# Reshaping an antibody interface with a Variovorax DUF4164 protein

The starting design was an antibody Fv modelled against a largely helical surface of a DUF4164 family protein from an unclassified Variovorax.

Target: MTQTSTAGSEDATPLEEALAKNVDATEEVRRTADELAIVRAVLDKVPDGAPPEDIELAAERAEELEGGLSSAAEKLDEVNDTLAEELKARGTTNG

Starting design: VH: QVHLQQSGAELMKPGASVKISCKATGYTLDYTIIEWVKQRPGHGLEWLGEIIPAVDKTHYNEKFKGKATFTTDTSSNTAYMQLSSLTSEDSAVYYCSRTHFNGRVYYWGQGTSVTVSS VL: DIVMTQATPSIPVTPGESVSISCRSNKSLKGLFGPIFLYWFLQRPGQSPRLLIFRVSDRASGVPDRFSGSGSGTAFTLRISRVEAADVGIYFCLQSTLGSGTFGAGTKLELK

Predicted starting complex, target first:
């Protein structure tokens, strides 16, 4: 008995895609936290005369990181939408 | 002016350990990222990992975990890399590099040659 | 793990020609955060690498404007207009963020 599975292509399910997005967002948030700690290290040196260019570069990076956090939140909103749709589907199945 | 001065060439026996220094001048290591890079003929540049003093974190390329160990001494503004259990495959030029977390600069030391006798 | 591929190991050139050197990643380097930390270096024999381009397209200090970088996502290009004899050497791309770093294998630019 031979069995051919041309419909057996395994595409990512909505939940698998949501998990991948969540993993990506989590990792980028962790990197953001580490970079903000470096920004804080620069700011901690301001009373000791940190060079103005180091302060300016840290401020530039902090602004970029704020934008990055906004983008992570948008990705997590997509994850939440997927989870809400999945819960709704299961609620209709259970009646 | 940023300058990274590495320690001199090393001739080592198999099984020994070696410690390479990377002294920074013109910039503090306190809020920089120090990376280490290996170069053998025919293998290009291999990223060994990084040490980030401000957050007290060290990241190693998985291939080099257990081989390389990174430290810093903030009082002397010097980064170190130790290579353990040396073999002939560890014969290479090793670079330290400094980058700003902003991603706008990337400075290199002059390189340190390590030769492990067969 | 991110892999950086420079598919062309060597490019022969005649002075005055323009050349493009390619670098591809197996995963998008565009994360959730703004810039892509993609670098280009030139290494001449017996010397340390020299930074040419950072953040995909920005020239490092002292780098002539005949060097330009471009790309997005997974595909990146270094273009050298009007190649000079001093431009020979090996060109490496690097992706590097906190906790991650990968060099391409290099592309040698040689005269003839």
């Amino acid at each position: 008995m031979t069995q051919t599975s041309t419909a057996g292509s395994e595409d990512a399910t909505p939940l698998e895609e949501a998990l991948a997005k969540n993993v990506d967002a989590t990792e980028e948030v962790r990197r953001t936290a580490d970079e903000l700690a470096i920004v804080r290290a620069v700011l901690d040196k301001v009373p000791d005369g940190a060079p103005p260019e180091d302060i300016e570069l840290a401020a530039e990076r902090a602004e970029e990181l704020e934008g990055g956090l906004s983008s992570a939140a948008e990705k997590l909103d997509e994850v939440n939408d997927t989870l809400a749709e999945e819960l709704k589907a299961r609620g209709t199945t259970n009646g | 002016q940023v300058h990274l001065q590495q320690s001199g060439a090393e001739l080592m026996k198999p099984g020994a350990s070696v410690k390479i220094s990377c002294k920074a001048t013109g910039y503090t290591l306190d809020y920089t990222i120090i990376e280490w890079v290996k170069q053998r003929p025919g293998h290009g540049l291999e990223w060994l990992g990084e040490i980030i003093p401000a957050v007290d974190k060290t990241h190693y390329n998985e291939k080099f975990k257990g081989k390389a160990t990174f430290t810093t001494d903030t009082s002397s503004n010097t980064a170190y890399m130790q290579l353990s259990s040396l073999t002939s495959e560890d014969s290479a030029v090793y670079y330290c590099s400094r980058t700003h977390f902003n991603g706008r600069v990337y400075y290199w030391g002059q390189g340190t040659s390590v030769t492990v006798s067969s | 793990d991110i892999v950086m591929t420079q598919a062309t190991p060597s490019i022969p050139v005649t002075p005055g020609e323009s050349v493009s050197i390619s670098c591809r990643s197996n995963k998008s380097l565009k994360g959730l955060f703004g810039p892509i930390f993609l670098y280009w270096f030139l290494q001449r024999p017996g010397q340390s690498p020299r930074l040419l381009i950072f953040r995909v397209s920005d020239r490092a200090s002292g780098v002539p404007d005949r060097f330009s970088g471009s790309g997005s996502g997974t595909a990146f290009t270094l273009r050298i207009s009007r190649v000079e004899a001093a431009d020979v050497g090996i060109y490496f791309c690097l992706q590097s963020t906190l906790g991650s770093g990968t060099f391409g294998a290099g592309t040698k630019l040689e005269l003839k």

Every structure and outcome here reflects a computer prediction, not a laboratory measurement. H: and L: mark heavy- and light-chain residues, numbered sequentially along each chain; target residues have no prefix.

At the centre, H:Phe101 lay against Ile38, Val39, Ala58 and Arg61. To one side, H:Tyr31 met Val42, Lys45 and Asp54; to the other, the first light-chain loop reached Glu28 and Glu64. Salt bridges included H:Asp30 with Lys45 and L:Arg55 with Glu64. Each design below was built from, and compared with, the best so far, called the parent.

## Tyrosine in place of L:Phe37

Introducing this tyrosine was predicted to lower binding, so the parent stayed. Phenylalanine had packed against Arg61, whereas tyrosine hydrogen-bonded to it, and L:Leu32 lost its backbone hydrogen bond to Glu28. A new polar contact need not repay what it disturbs.

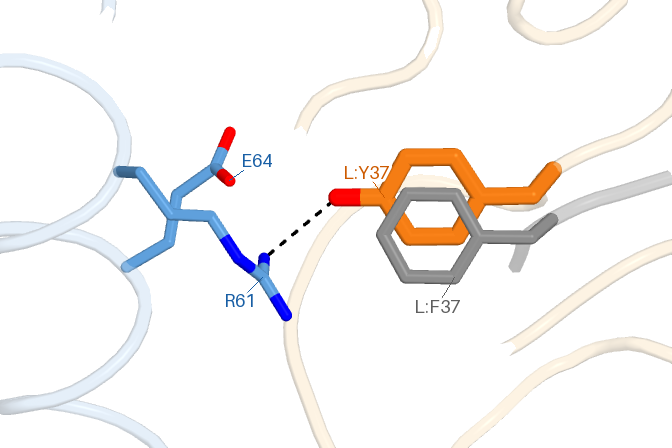
Tyrosine in place of L:Phe37 near Arg61 and Glu64, with the old side chain gray, the new one orange and target residues blue. These views use one predicted model apiece and draw its polar contacts as dashes; a bond that most other predictions lack is treated as absent in the text.

## Leucine in place of H:Tyr31

The binder bearing this leucine outperformed the parent in predicted binding and replaced it. Leucine kept Asp54 but traded Val42 and Lys45 for Val46 and Ile55, while H:Ala54 and H:Val55 gained packing against Val42 and Ala41. This more hydrophobic fit apparently outweighed losing the Lys45 salt bridge.

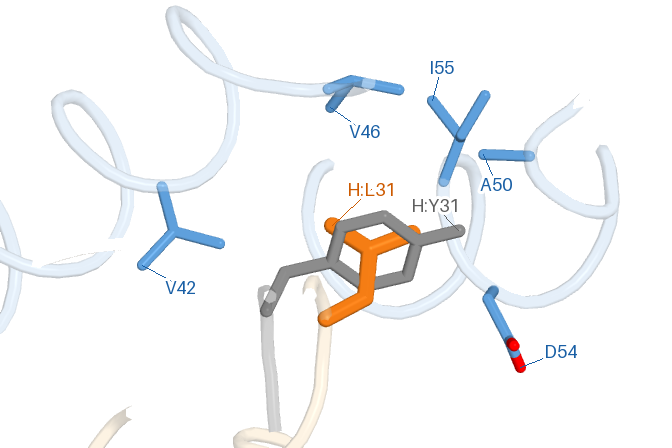
Leucine in place of H:Tyr31 near Val46, Asp54 and Ile55, with the old binder superimposed on the new pose.

## Histidine in place of H:Arg98, asparagine in place of H:His100

Predicted binding by this variant trailed the parent's by far, and it was dropped. Arginine had formed a salt bridge with Asp54, while H:His100 had bonded to that residue's backbone and rested on Leu57 and Ala58. The new histidine found no steady partner, asparagine only grazed Leu57, and the pose moved. Releasing Asp54 probably contributed.

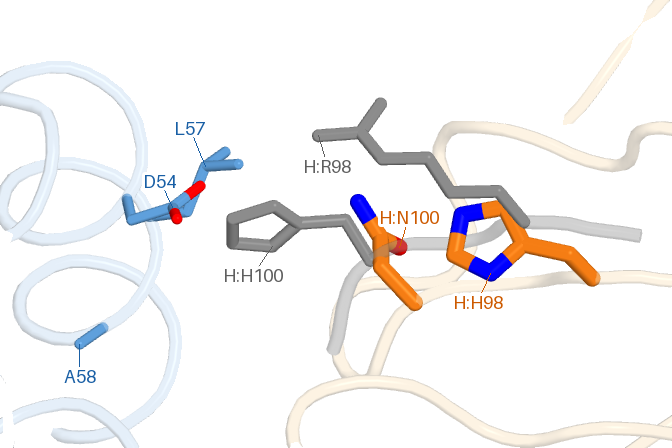
Histidine in place of H:Arg98 and asparagine in place of H:His100, near Asp54, Leu57 and Ala58.

## Asparagine in place of L:Pro35

For this asparagine, the direction of predicted binding was steeply downward, and the parent stayed. Proline had only brushed Arg61 and Glu64, yet the variant could not be placed reliably. Such light contacts do not explain the loss; proline's ring may have held the loop in shape.

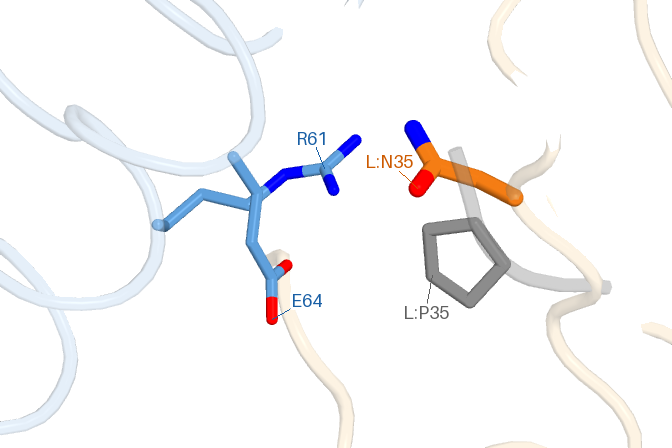
Asparagine in place of L:Pro35, near Arg61 and Glu64.

## Glutamate in place of H:Phe101, alanine in place of L:Arg55

With these changes introduced, predicted affinity fell sharply, and neither was kept. The parent's phenylalanine had covered Ile38, Val39, Val42 and Arg61, and its arginine had paired with Glu64. No dependable pose emerged for the variant. Offering a charge to a hydrophobic patch and deleting a salt bridge could both have hurt.

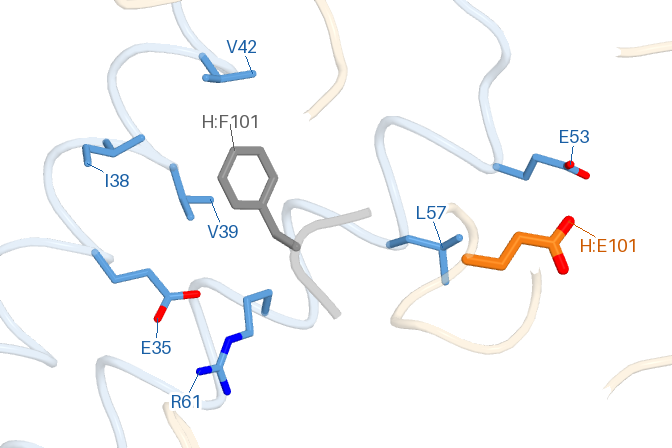
Glutamate in place of H:Phe101 near Ile38, Val39, Val42 and Arg61, with the variant superimposed on the parent's pose.

## Isoleucine in place of H:Asp30, glutamate in place of H:Leu31

The computed verdict on this pair was a large loss in affinity, so it was discarded. In a shifted pose, isoleucine met Ala41 instead of Pro47, and glutamate met Val42 and Lys45 instead of Val46, Asp54 and Ile55. A carboxylate probably suited leucine's greasy site poorly, especially beside acidic Asp54.

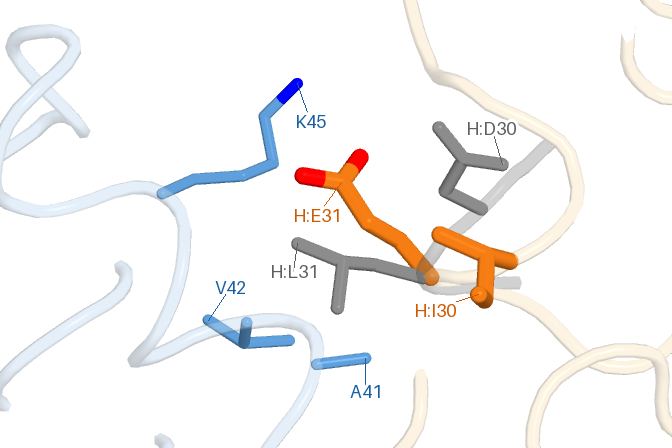
Isoleucine in place of H:Asp30 and glutamate in place of H:Leu31 near Ala41, Val42 and Lys45, with the old binder superimposed on the new pose.

## Serine in place of H:Asp30, tyrosine in place of H:Leu31

Introducing serine and tyrosine was predicted to lower binding, leaving the parent in place. The binder shifted, with serine against Lys45. Tyrosine touched Lys45, Pro51 and Asp54 and bonded to the Ala50 backbone, but leucine's contacts with Val46 and Ile55 vanished. This again suggested a preference for leucine, although serine may have shared the cost.

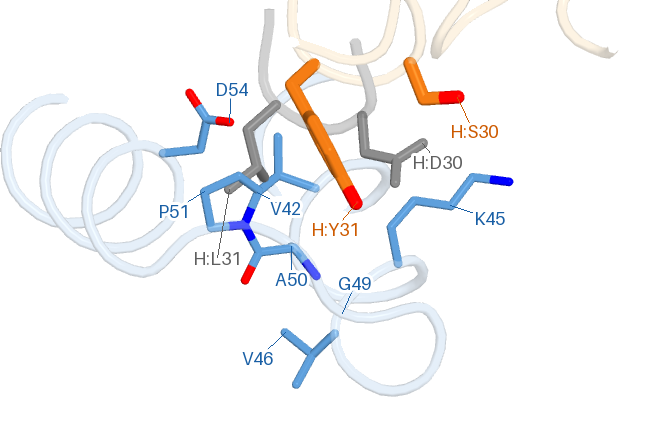
Serine in place of H:Asp30 and tyrosine in place of H:Leu31, near Lys45, Ala50, Pro51 and Asp54.

## Threonine in place of L:Gly31, asparagine in place of L:Pro35

The binder bearing both changes greatly underperformed the parent in predicted binding and was set aside. Glycine had skimmed Glu28, and proline Arg61 and Glu64; the variant had no trustworthy placement. Asparagine alone had done similar damage, so threonine's effect remained unclear.

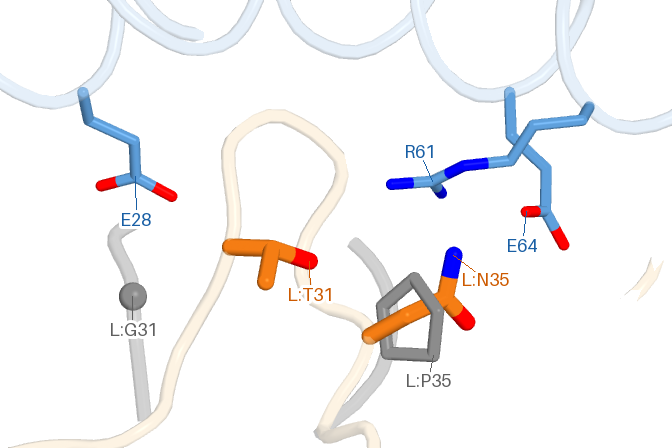
Threonine in place of L:Gly31 and asparagine in place of L:Pro35 near Glu28, Arg61 and Glu64, with the variant superimposed on the parent's pose.

## Arginine in place of L:Gly31, leucine in place of L:Gly34

Modelled binding by this variant surpassed the parent's, and both changes were carried forward. The glycines had offered little contact. Arginine now formed a salt bridge with Glu28, despite the target's nearby Arg31 and Arg61, while leucine settled against Thr32, Glu64, Leu65 and Gly68. Together they seemingly more than repaid the loop's lost backbone hydrogen bonds to Glu28.

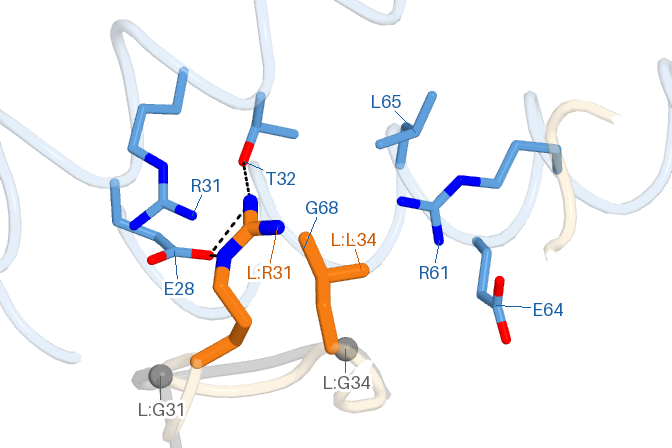
Arginine in place of L:Gly31 and leucine in place of L:Gly34, near Glu28, Thr32, Glu64 and Leu65.

## Tyrosine in place of L:Phe37, on the updated parent

For tyrosine in this altered loop, predicted binding pointed downward, and phenylalanine stayed. Tyrosine preserved the packing against Arg61 and added hydrogen bonds to Arg61 and Glu64, but H:Phe101 left Ile38 and H:Asn102 left Arg61. Stripping water from the hydroxyl may have cost more than its bonds returned.

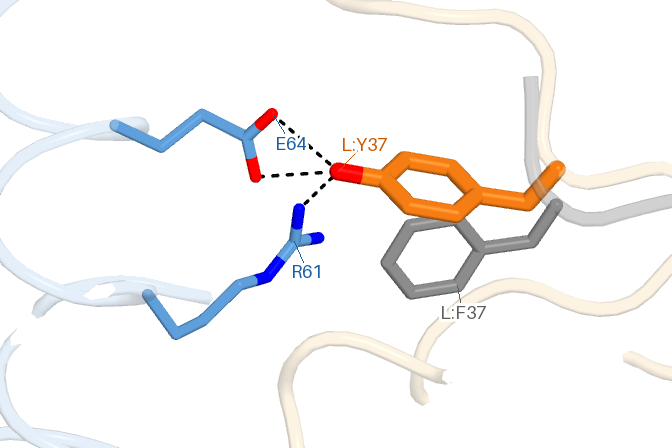
Tyrosine in place of L:Phe37, near Arg61 and Glu64.

## Threonine in place of L:Ile36, tyrosine in place of L:Phe37

With this pair introduced, computed affinity fell, and the parent stood. Neither isoleucine nor threonine steadily touched the target. Tyrosine again added bonds to Arg61 and Glu64 with the same heavy-chain losses, making it the likelier cause.

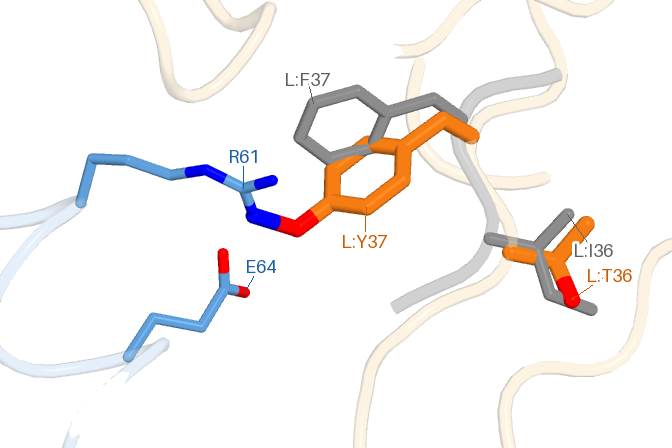
Threonine in place of L:Ile36 and tyrosine in place of L:Phe37, near Arg61 and Glu64.

## Lysine in place of H:Arg104

The prediction for this lysine was no real difference in affinity, so arginine remained. Arginine had only grazed Leu57 and Glu60, whereas lysine formed a salt bridge with Glu60. Competition from water may have left that pairing worth little.

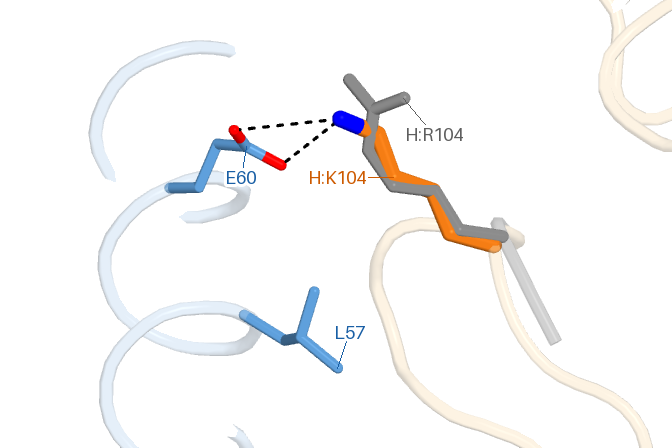
Lysine in place of H:Arg104, near Leu57 and Glu60.

## Serine in place of H:Asn102, glycine in place of L:Pro35

Introducing serine and glycine was predicted to weaken binding, and neither was retained. Serine kept asparagine's contact with Leu57 but not Arg61, and glycine lost proline's contact with Glu64. Reduced packing or a floppier light-chain loop could have been responsible.

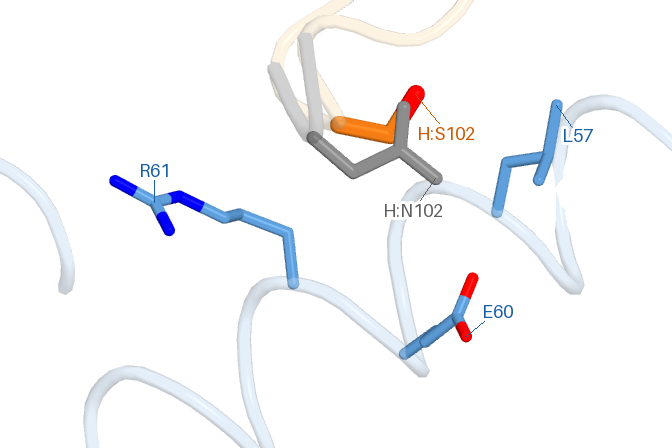
Serine in place of H:Asn102, near Leu57, Glu60 and Arg61.

## Tryptophan in place of L:Arg31, histidine in place of L:Leu98

The binder bearing these rings was predicted to bind far less well than the parent and was dropped. Tryptophan still lay against the target's Glu28 and Arg31 but could not form the salt bridge. Histidine lost leucine's hold on Glu35 and Ile38, and the pose changed. Either loss could have mattered.

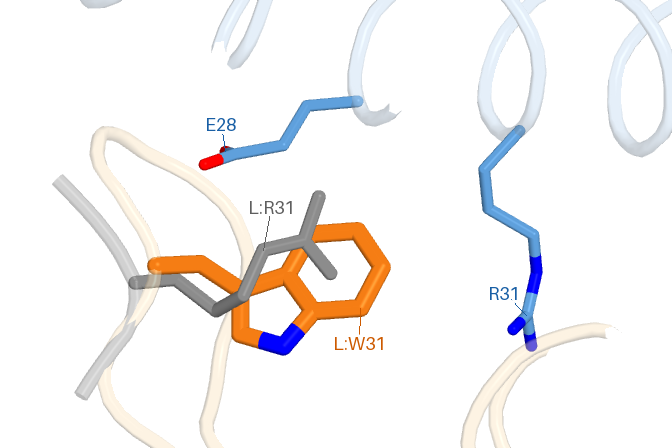
Tryptophan in place of L:Arg31 near the target's Glu28 and Arg31, with the old binder superimposed on the new pose.

## Glutamate in place of both H:Phe101 and L:Thr97

Computed binding by the double-glutamate variant lagged far behind the parent's, so it was rejected. In a displaced pose, H:Glu101 abandoned phenylalanine's largely hydrophobic patch and sat beside Glu35, a like charge. L:Glu97 turned a faint contact with the target's Arg31 into a salt bridge but approached Glu27. Lost packing and repulsion probably dominated.

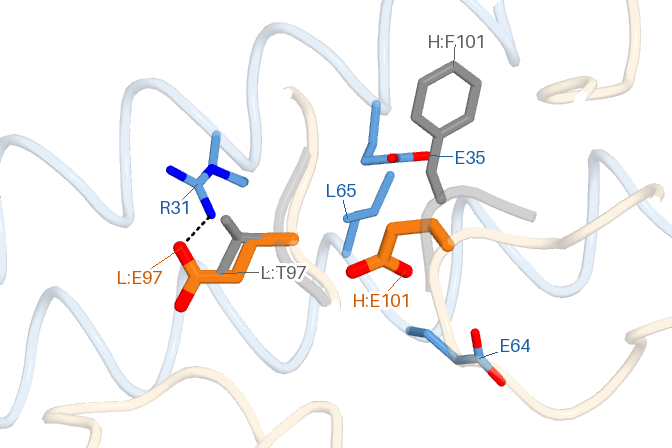
Glutamate in place of H:Phe101 and L:Thr97 near the target's Arg31 and Glu35, with the old binder superimposed on the new pose.

## Phenylalanine in place of H:Tyr27, serine in place of H:His100

For this pair, predicted binding moved upward, and both changes were kept. Phenylalanine, like tyrosine, only brushed Asp54. Serine retained Leu57 but gave up Ala58 and the bond to Asp54's backbone. H:Phe101 gained Ala58 while losing Ile38 and a hydrogen bond to Arg61, and H:Asn102 bonded backbone to backbone with Leu57. The smaller serine may have let the loop resettle, though neither change was tested alone.

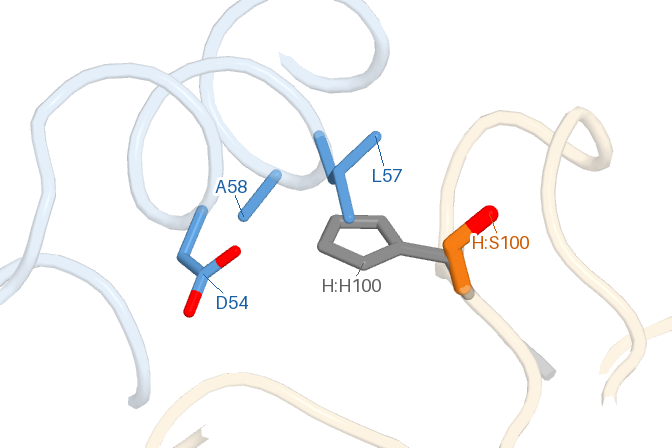
Serine in place of H:His100, near Asp54, Leu57 and Ala58.

## The resulting design

That design was the best overall, with predicted binding far above the start. It carried the new residues H:Phe27, H:Leu31, H:Ser100, L:Arg31 and L:Leu34.

Final design: VH: QVHLQQSGAELMKPGASVKISCKATGFTLDLTIIEWVKQRPGHGLEWLGEIIPAVDKTHYNEKFKGKATFTTDTSSNTAYMQLSSLTSEDSAVYYCSRTSFNGRVYYWGQGTSVTVSS VL: DIVMTQATPSIPVTPGESVSISCRSNKSLKRLFLPIFLYWFLQRPGQSPRLLIFRVSDRASGVPDRFSGSGSGTAFTLRISRVEAADVGIYFCLQSTLGSGTFGAGTKLELK

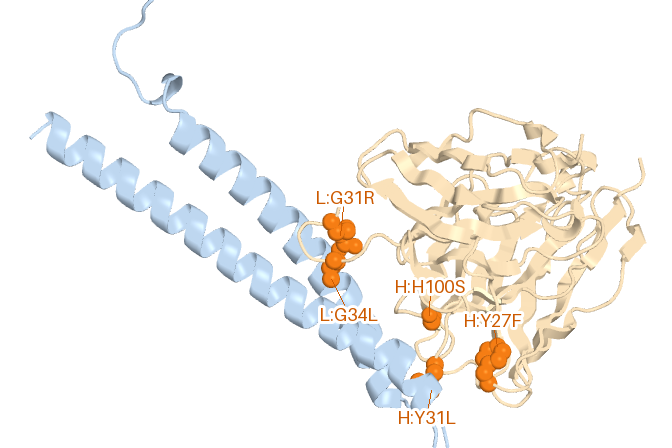
The whole final complex, with the target pale blue, the binder pale orange and side chains that differ from the start as orange spheres.

## What this target wants from a binder

The predictions favored hydrophobic packing spread along the helices: leucine at H:31 against Asp54 and Ile55, phenylalanine at H:101 over Val39, Val42 and Ala58, and phenylalanine at L:37 against Arg61. Leucines at L:34, beside Leu65, and L:98, beside Ile38, extended this surface. Around it, the favored design paired L:Arg31 with Glu28, H:Arg98 with Asp54 and L:Arg55 with Glu64, while either arginine or lysine served at H:104. Proline at L:35 and a small serine at H:100 appeared to suit the loops' shapes. Only H:31, H:104, L:35 and L:37 were changed alone, so the other preferences are less certain.

The predictions disfavored designs that put acidic side chains at H:31 or H:101, replaced L:Pro35 or removed the arginines paired with Glu28, Asp54 and Glu64. They also disfavored tyrosine at H:31 or L:37, even when it added hydrogen bonds.